# Antibody Fv against a bacterial glutaredoxin domain-containing protein

The binder covers a surface of helices and connecting loops on a bacterial glutaredoxin domain-containing protein. This surface mixes exposed hydrophobic side chains with small polar residues and several positive charges.

Target sequence: MTVKVFALSTCPYCRMTRKYLDENAVAYDVVEVDLLEGQARTDAIDEVKRLSGGSSFPVVIIGDEVIVGFNKKRIKELLGL

Starting Fv: VH: QVQLQESGPGLVKPSETLSLTCTVSGFSLDDTIWHWVRQAPGKGLEWLGVIEGDGEVKYNTPFTSRLTISVDTSKNQFSLKLSSVTAADTAVYYCARDRNPQGLHWGQGTLVTVSS VL: EIVLTQSPDFQSVTPKEKVTITCRASQSPFFFRHWYQQKPDQSPKLLIKHMTTLESGIPSRFSGSGSGTDFTLTINSLEAEDAATYYCQQSSGYRLTFGQGTKLEIK

Folding the sequences together gives this model.
């Protein structure tokens, strides 16, 4: 099951999410949107808007499921932690 | 419904410690970020600090030597202690919740007056 | 630390007029820019989250916009109940900062 995180490097909810995943030895890909430039940044912002219905961070994708924000209960359920 | 209720003494003497509790009902503390903010009479909003559900705390720089924020998950409460208070610490103190940085949802606030 | 500076500090306005309040950040807080309304003796009330998103239950005459380091609260067709102090706020990191406030009064 794939895990991907759209994050901002300074966002406390993003850090809490990554900390929780790291503590549970979950492998994930991360896109730090605030560290991107040019079209890559624009594309990442557009994807976050599409996924979250807005500009909320983090956006956590687990398989086909999208979690907007830090939701420890939901991550635990989806990953069987 | 999630509710935030500040409680504590309304009057504190100079040089003593101001102590407040925020009681949270309808929601667990452990997956959100909780803030303390204050507002001196007629003045703007001043952020004091934040506690995460796992107990990690960050303080606003002017308060690092005087401020303690803590959590008691068994009571679903988090607390503020501000030591060595002066009249400048007279303010309405708010606890506030920000789950997934969607803006703050504020308690009712409690006025604390620092006076002899 | 991101410093927020609001403009104006005070405005006396006629009902039905359009009101614009501007907040300037010392560096971009990305999308984490919010607006609050505070009436006397009340807690601040969230109006706009993430720069442009209207909070549930807030009248559609309120709107938010912005780009770069500037963001704006607009009240289309001001009503008497909109007399209040308005604050901008950012939360791009753990440290929150607020604008100094803009007081609106009705003529």
């Amino acid at each position: 099951m794939t895990v991907k995180v759209f994050a901002l490097s300074t966002c406390p909810y993003c850090r809490m999410t990554r900390k929780y995943l790291d503590e549970n030895a979950v492998a994930y890909d991360v896109v730090e949107v605030d560290l991107l430039e040019g079209q890559a940044r624009t594309d990442a912002i557009d994807e976050v808007k599409r996924l979250s219905g807005g500009s909320s961070f983090p956006v956590v994708i687990i398989g086909d499921e999208v979690i907007v924000g830090f939701n420890k209960k939901r991550i635990k359920e989806l990953l069987g932690l | 419904q999630v509710q935030l209720q500040e409680s504590g003494p309304g009057l504190v003497k100079p040089s003593e410690t101001l102590s407040l509790t925020c009681t949270v009902s309808g929601f667990s503390l452990d997956d959100t970020i909780w803030h303390w903010v204050r507002q001196a009479p007629g003045k703007g909003l001043e952020w004091l600090g934040v506690i995460e559900g796992d107990g990690e705390v960050k303080y606003n720089t002017p308060f690092t030597s005087r401020l303690t924020i803590s959590v008691d998950t068994s009571k679903n409460q988090f607390s503020l202690k501000l030591s060595s208070v002066t009249a400048a610490d007279t303010a309405v103190y708010y606890c506030a919740r920000d789950r997934n940085p969607q803006g703050l949802h504020w308690g009712q606030g409690t006025l604390v007056t620092v006076s002899s | 630390e991101i410093v927020l500076t609001q403009s104006p500090d005070f405005q006396s306005v006629t009902p039905k007029e359009k009101v614009t309040i501007t907040c300037r950040a010392s560096q971009s807080p990305f999308f984490f820019r919010h607006w609050y309304q505070q009436k006397p003796d009340q807690s601040p009330k969230l109006l706009i989250k993430h720069m442009t998103t209207l909070e549930s239950g807030i009248p559609s005459r309120f709107s938010g916009s912005g780009s770069g380091t500037d963001f704006t609260l607009t009240i289309n067709s001001l009503e008497a109940e909109d007399a209040a102090t308005y604050y901008c706020q950012q939360s791009s990191g753990y440290r929150l900062t607020f604008g100094q406030g803009t007081k609106l009064e009705i003529k």

All structures and binding outcomes here are computed predictions, and none is measured in an assay. Numbering is sequential along each chain and follows no antibody scheme. Binder residues carry VH or VL, and residues without a chain label belong to the target.

## The VL loops, from Phe57 to Pro12

Trial 1 introduces VL F31L into the starting design, a neutral change for predicted binding. In CDR-L1, VL Phe31 rests against Ile45, Lys49, Ser55 and Phe57, whereas the smaller leucine only grazes Ser55. Elsewhere, hydrogen bonds to Tyr13 and Thr10 go and VH Asp31 gains a salt bridge to Lys72, which may offset the losses. The starting design remains the running best.

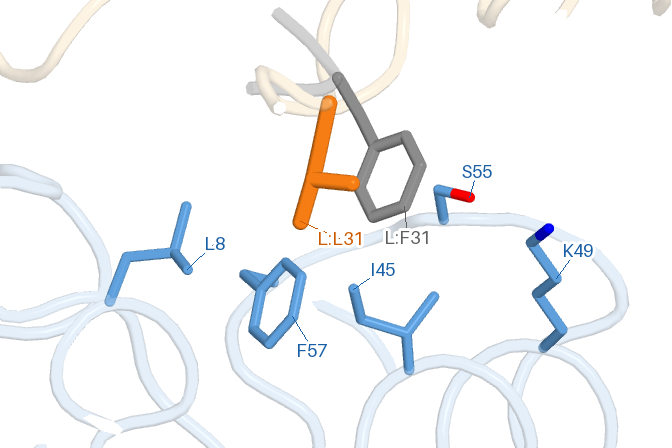
VL F31L, with the old side chain in gray, the new one in orange, and target Ile45, Lys49, Ser55 and Phe57 in blue. Here and below, any dashes link polar atoms that lie close in one sampled model; the discussion ignores those that don't recur across predictions.

Summary for trial 2, VL Y94F: a predicted setback. VL Tyr94 in CDR-L3 lies against Pro12, and without its hydroxyl the binder cannot be placed reliably. Phenylalanine keeps the ring, so that packing alone does not explain the result.

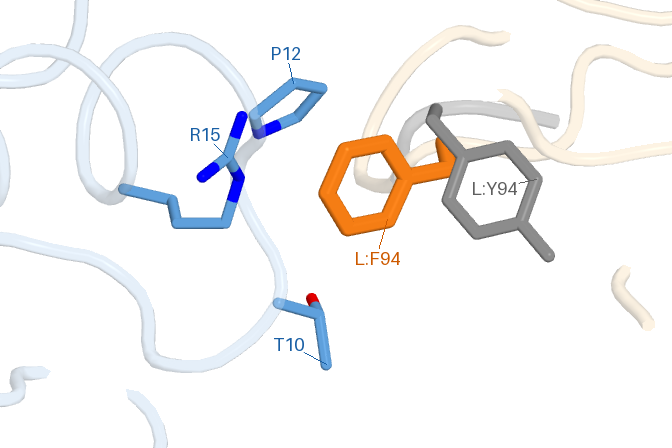
VL Y94F beside target Thr10, Pro12 and Arg15.

In trial 3, VL F30R/F32L is expected to be detrimental to binding relative to the running best. VL Phe30 covers a hydrophobic patch of Leu8, Val33, Ile45 and Phe57, while VL Phe32 meets Leu8 and Phe57. The variant's binding position is uncertain. A charge on this patch is plausibly costly, but the trial does not separate the substitutions.

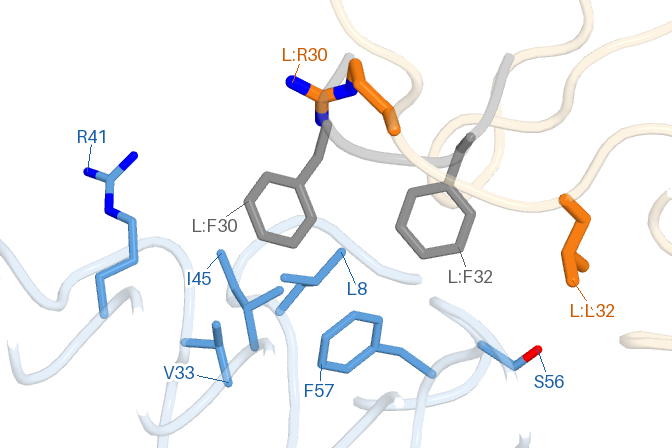
VL F30R/F32L with target Leu8, Val33, Ile45 and Phe57.

## The VH loops near Tyr13 and Lys19

The trial 4 variant, VH R99I, is predicted to preserve affinity. VH Arg99 in CDR-H3 makes a backbone hydrogen bond to Tyr13, while isoleucine only brushes that residue. The long, charged side chain therefore seems dispensable. The substitution is not carried forward.

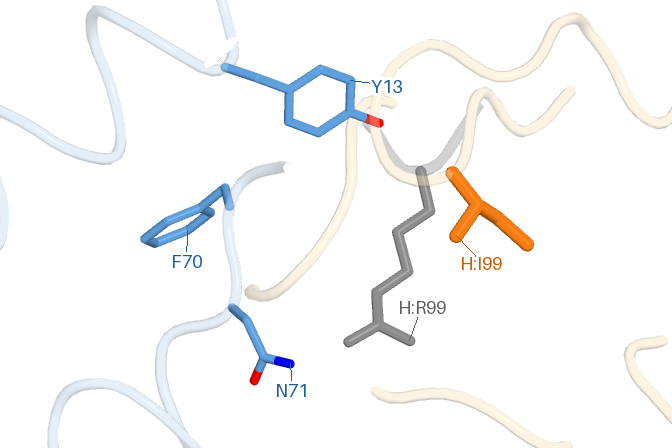
VH R99I near target Tyr13, Phe70 and Asn71.

Introduced in trial 5, VH D54E/N100F is a setback for modelled binding. VH Asp54 in CDR-H2 forms a salt bridge with Lys19. VH Asn100 in CDR-H3 sits against Gly69, hydrogen-bonds to the Phe70 backbone and makes a backbone hydrogen bond to Tyr13. No dependable complex emerges for the variant. Glutamate lengthens the acid and phenylalanine removes the amide, and either could be responsible.

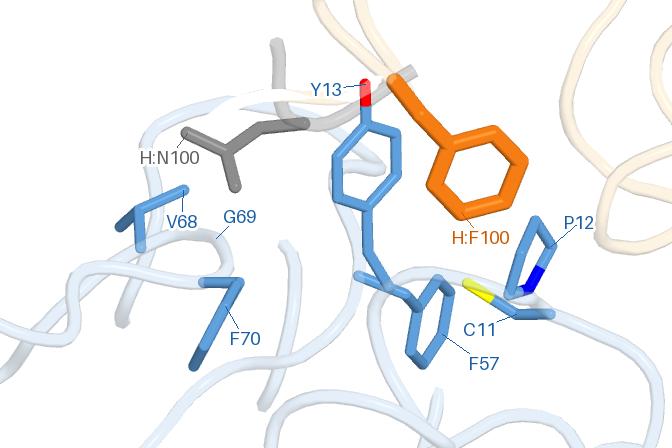
VH N100F laid onto the earlier design's pose, with target Tyr13, Gly69 and Phe70.

## The Leu8 patch and the surface around Pro12

Summary for trial 6, VL F30S: a computed setback. Serine is too small and polar to replace a ring spanning Leu8, Val33, Ile45 and Phe57, which may be why the model finds no convincing placement.

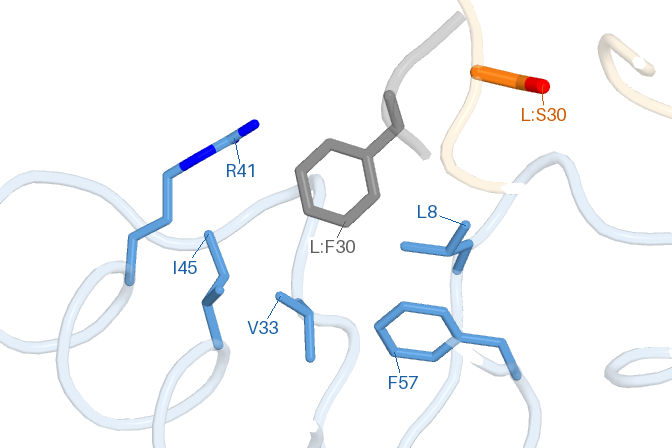
VL F30S facing target Leu8, Val33, Ile45 and Phe57.

In trial 7, VL G93F is predicted to harm binding. VL Gly93 in CDR-L3 makes only glancing contact with Thr10 and Pro12, and the variant's contacts cannot be assigned. The loop may need glycine's backbone freedom, or it may lack room for a ring.

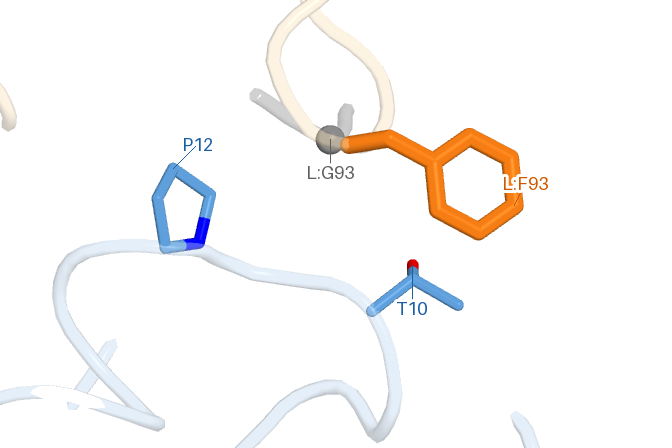
VL G93F beside target Thr10 and Pro12.

The trial 8 variant, VH I33Y, is modelled as affinity-lowering. VH Ile33 in CDR-H1 nestles against Pro12, Tyr13 and Met16, with a backbone hydrogen bond to Tyr13. With tyrosine the binding arrangement becomes doubtful, perhaps because a long, flat side chain fits poorly where a compact, branched one sits.

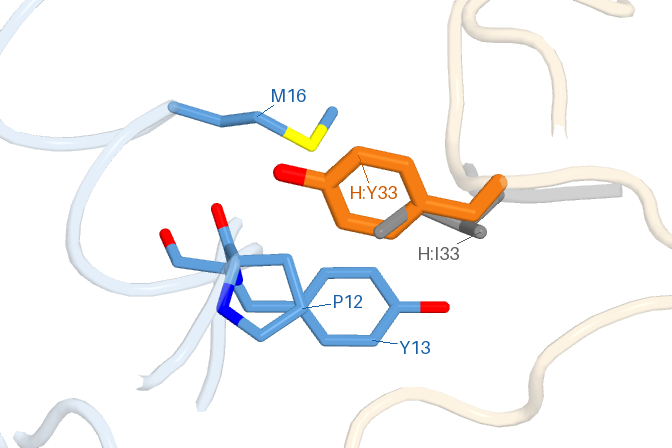
VH I33Y laid onto the earlier design's pose, with target Pro12, Tyr13 and Met16.

Introduced in trial 9, VH D98W/VL Y94T sets predicted binding back. VH Asp98 in CDR-H3 makes a backbone hydrogen bond to Tyr13, and VL Tyr94 leans on Pro12. The new complex is too uncertain to interpret. Added bulk in VH, the lost ring in VL, or both could account for it.

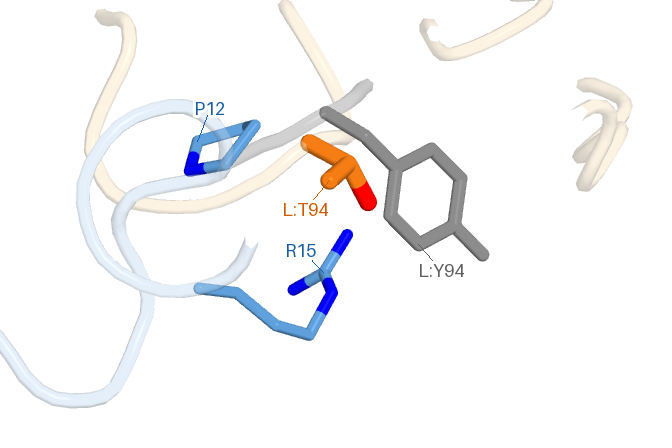
VL Y94T near target Pro12 and Arg15.

Summary for trial 10, VH I33Q: a predicted setback. Glutamine puts a flexible polar group where isoleucine meets Pro12, Tyr13 and Met16, and the binder has no well-defined position. Together with the tyrosine result, this suggests a need for compact, nonpolar shape.

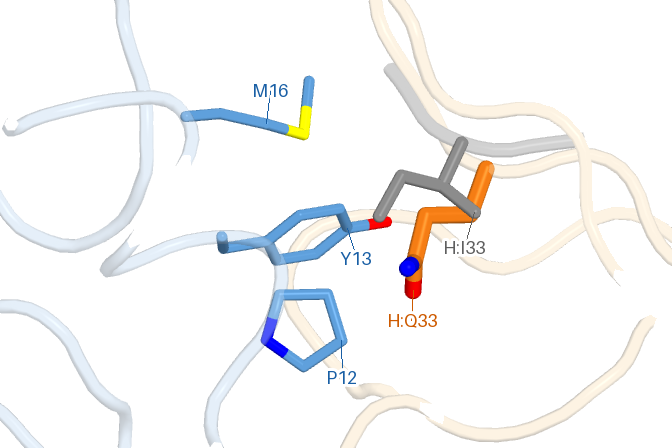
VH I33Q with target Pro12, Tyr13 and Met16.

In trial 11, VL F30L is expected to weaken binding relative to the running best, still the starting design. Leucine is hydrophobic, yet it gives no trustworthy complex. The patch from Leu8 to Phe57 seems to need the reach or flat face of phenylalanine as well as its nonpolar character.

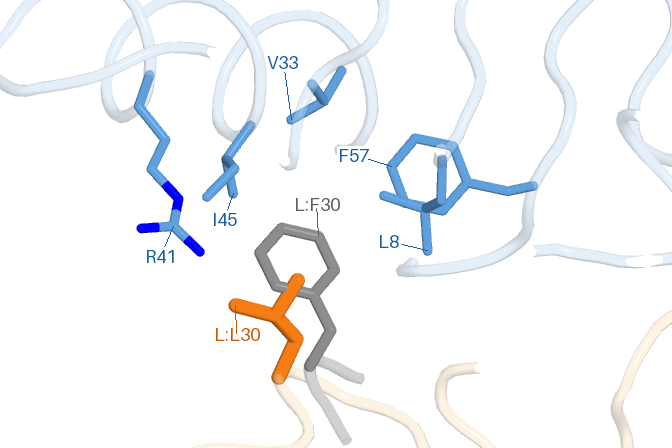
VL F30L facing target Leu8, Val33, Ile45 and Phe57.

## CDR-H3 between Tyr13 and Phe70

The trial 12 variant, VH P101N, is predicted to enhance affinity. Asparagine lies against Tyr13 just as proline does, but its neighbours shift. VH Asp98 gains a hydrogen bond to Tyr13 and VH Asn100 gains packing there, while backbone hydrogen bonds from VH Ile33 to Tyr13 and VL Ser92 to Thr10 disappear. Removing proline's constraint may let the loop settle around Tyr13. This variant becomes the running best.

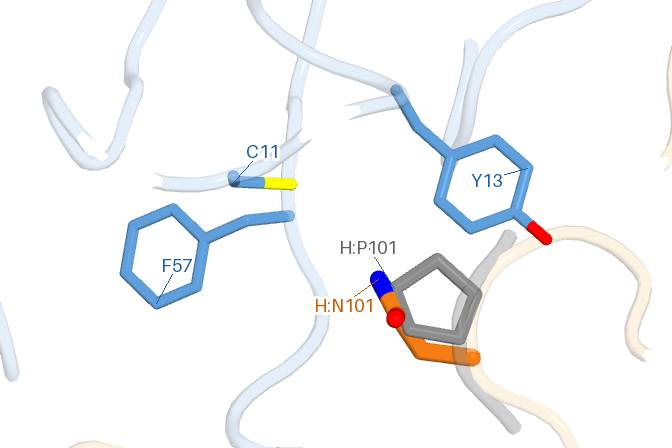
VH P101N with target Cys11, Tyr13 and Phe57.

Introduced into that design in trial 13, VH N100F/VL G93Y is a large setback for predicted binding. It removes the amide that bonds to the Phe70 backbone and adds a ring where VL Gly93 skims Thr10, Cys11 and Pro12. The model cannot settle on a complex. Both changes echo earlier setbacks, but their shares here are unknown.

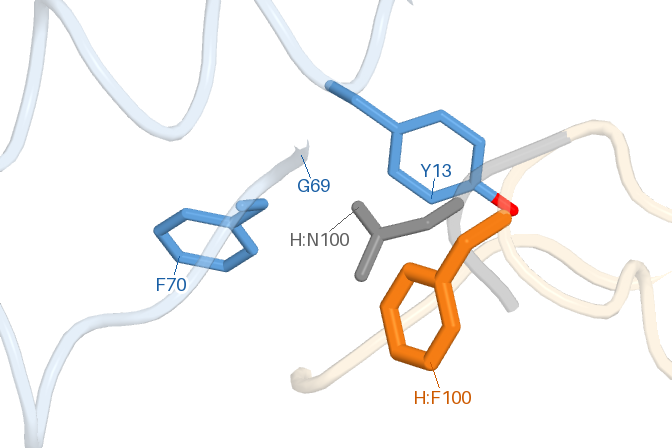
VH N100F beside target Tyr13, Gly69 and Phe70.

Summary for trial 14, VH N100L: a computed setback. Leucine retains asparagine's contacts with Tyr13 and packs against Phe70, but loses the Gly69 contact and the hydrogen bond to the Phe70 backbone. A salt bridge in the running best, from VH Asp54 to Arg15, also goes. Since leucine is close to asparagine in size, the polar amide is probably what matters.

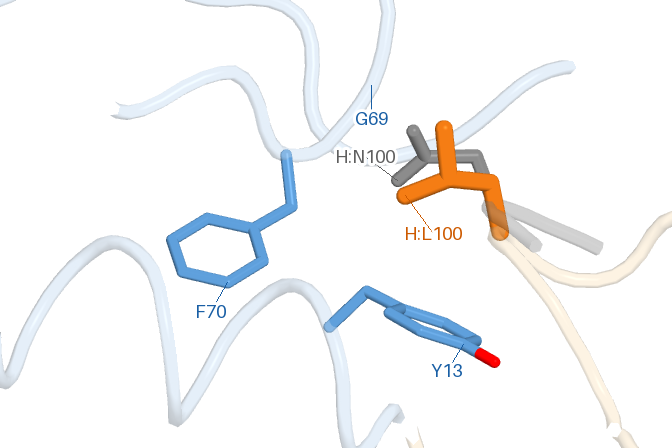
VH N100L beside target Tyr13, Gly69 and Phe70.

In trial 15, VH R99Y/VL R33L is expected to benefit binding. VH position 99 only grazes Tyr13 before and after, and VL position 33 in CDR-L1 has no consistent target contact in either form. Elsewhere, VH Ile33 regains its backbone hydrogen bond to Tyr13 and VL His50 bonds to the Ser55 backbone. The VH Asp54 bridge to Arg15 is lost, as are VH Asp98's added bond and VH Asn101's packing at Tyr13.

Direct contacts do not explain the gain. Shedding positive charge may help against a site bearing arginines and lysines, though neither substitution can be credited alone. Both are carried forward.

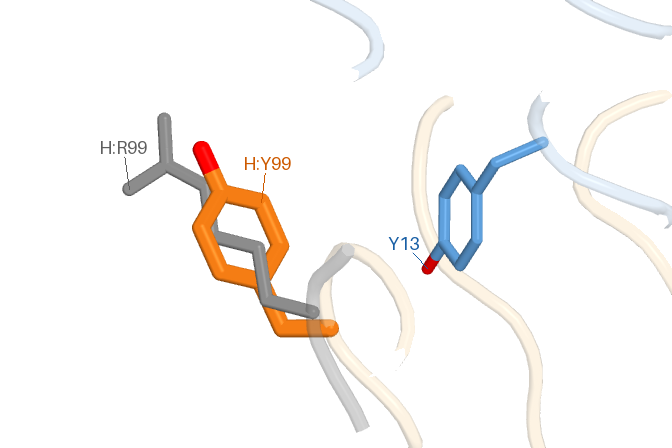
VH R99Y near target Tyr13.

## CDR-L1 between Leu8 and Ser55

The trial 16 variant, VL F30T, is predicted to lower affinity sharply. In the running best, VL Phe30 contacts Leu8, Asp34, Arg41 and Ile45, and with threonine the placement is unreliable. Like serine and leucine, threonine probably cannot cover the area that the ring does.

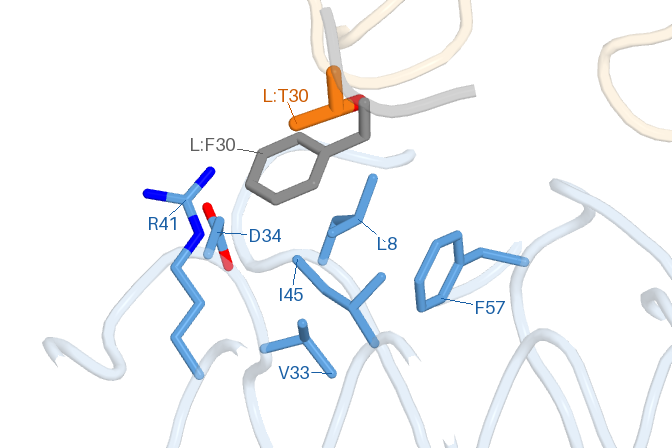
VL F30T facing target Leu8, Asp34, Arg41 and Ile45.

Introduced in trial 17, VL F32Q is a large improvement for modelled binding. Phenylalanine's packing against Leu8, Ser56 and Phe57 gives way to a hydrogen bond from glutamine to the Ser55 backbone. VL Phe31 loses contact with Val48, Ser55 and Ser56. Across the interface, VH Thr32 gains a hydrogen bond to Tyr13, VH Asp54 bridges to Arg15 again, and VH Glu56 rests on Arg15.

An amide can satisfy exposed backbone as a phenyl ring cannot, and the distant gains suggest that the Fv reseats. This variant becomes the running best.

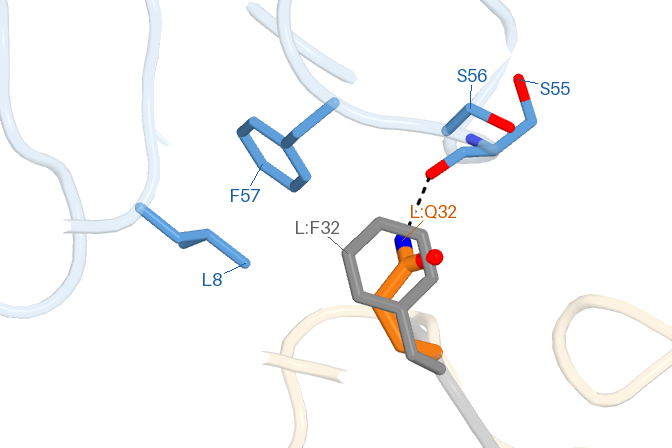
VL F32Q with target Leu8, Ser55, Ser56 and Phe57.

## The contacts at Lys72 and Thr10

Summary for trial 18, VH D31E/VL Y94L: a predicted setback. In CDR-H1, glutamate keeps VH Asp31's salt bridge to Lys72 but loses its packing on Phe70. Leucine still touches Thr10 but lacks VL Tyr94's Pro12 contact and its backbone-to-backbone hydrogen bond with Thr10. VH Asp54 and VH Glu56 also lose their Arg15 contacts. New hydrogen bonds from VL His50 to Ser55 and VL Ser92 to Thr10 apparently do not compensate. Neither substitution is isolated, and neither is kept.

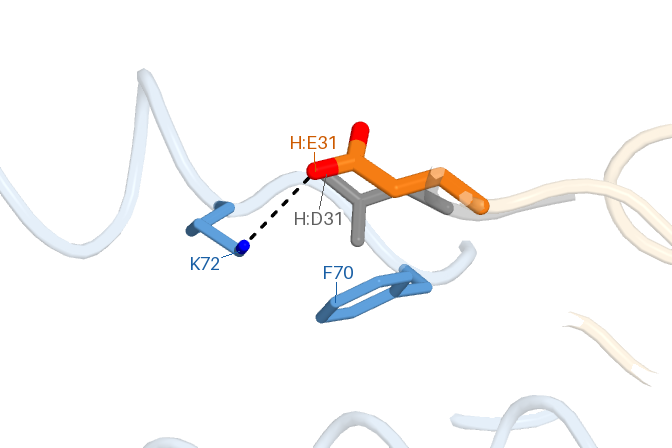
VH D31E beside target Phe70 and Lys72.

## The whole interface

The best design overall comes from trial 17 and carries VH R99Y/P101N and VL F32Q/R33L. It is predicted to bind far better than the start, with a confidently modelled interface.

Final Fv: VH: QVQLQESGPGLVKPSETLSLTCTVSGFSLDDTIWHWVRQAPGKGLEWLGVIEGDGEVKYNTPFTSRLTISVDTSKNQFSLKLSSVTAADTAVYYCARDYNNQGLHWGQGTLVTVSS VL: EIVLTQSPDFQSVTPKEKVTITCRASQSPFFQLHWYQQKPDQSPKLLIKHMTTLESGIPSRFSGSGSGTDFTLTINSLEAEDAATYYCQQSSGYRLTFGQGTKLEIK

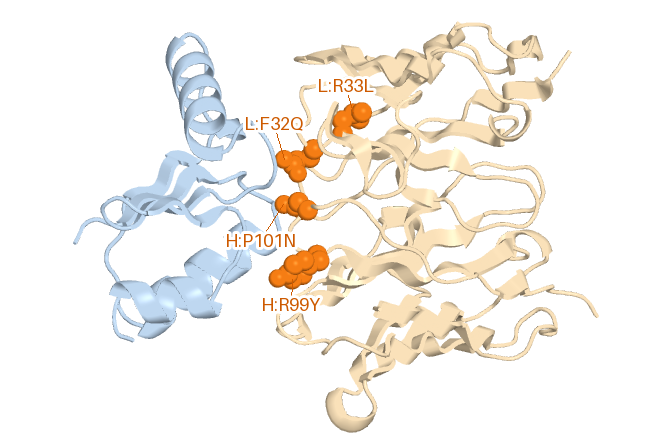
The final complex, with the target in pale blue, the binder in pale orange and the side chains that differ from the start as orange spheres.

The predictions favor phenylalanine at VL 30 over Leu8, Val33 and Ile45, a compact isoleucine at VH 33 against Pro12 and Tyr13, and tyrosine at VL 94 beside Thr10 and Pro12, with glycine before it. Where the target offers backbone, they favor amides: in the final model VL Gln32 bonds to Ser55, VH Asn100 to Phe70 and VH Asn101 to Phe57. Acidic VH Asp31, VH Glu52 and VH Asp54 meet the target's Lys72, Arg15 and Lys19, although no trial tests these acids alone. Replacing the arginines at VH 99 and VL 33 with tyrosine and leucine is favored as a pair.

The predictions disfavor shrinking VL Phe30, putting a bulky or polar residue at VH 33, adding a ring at VL 93, making VH 100 hydrophobic, or removing even the hydroxyl of VL Tyr94.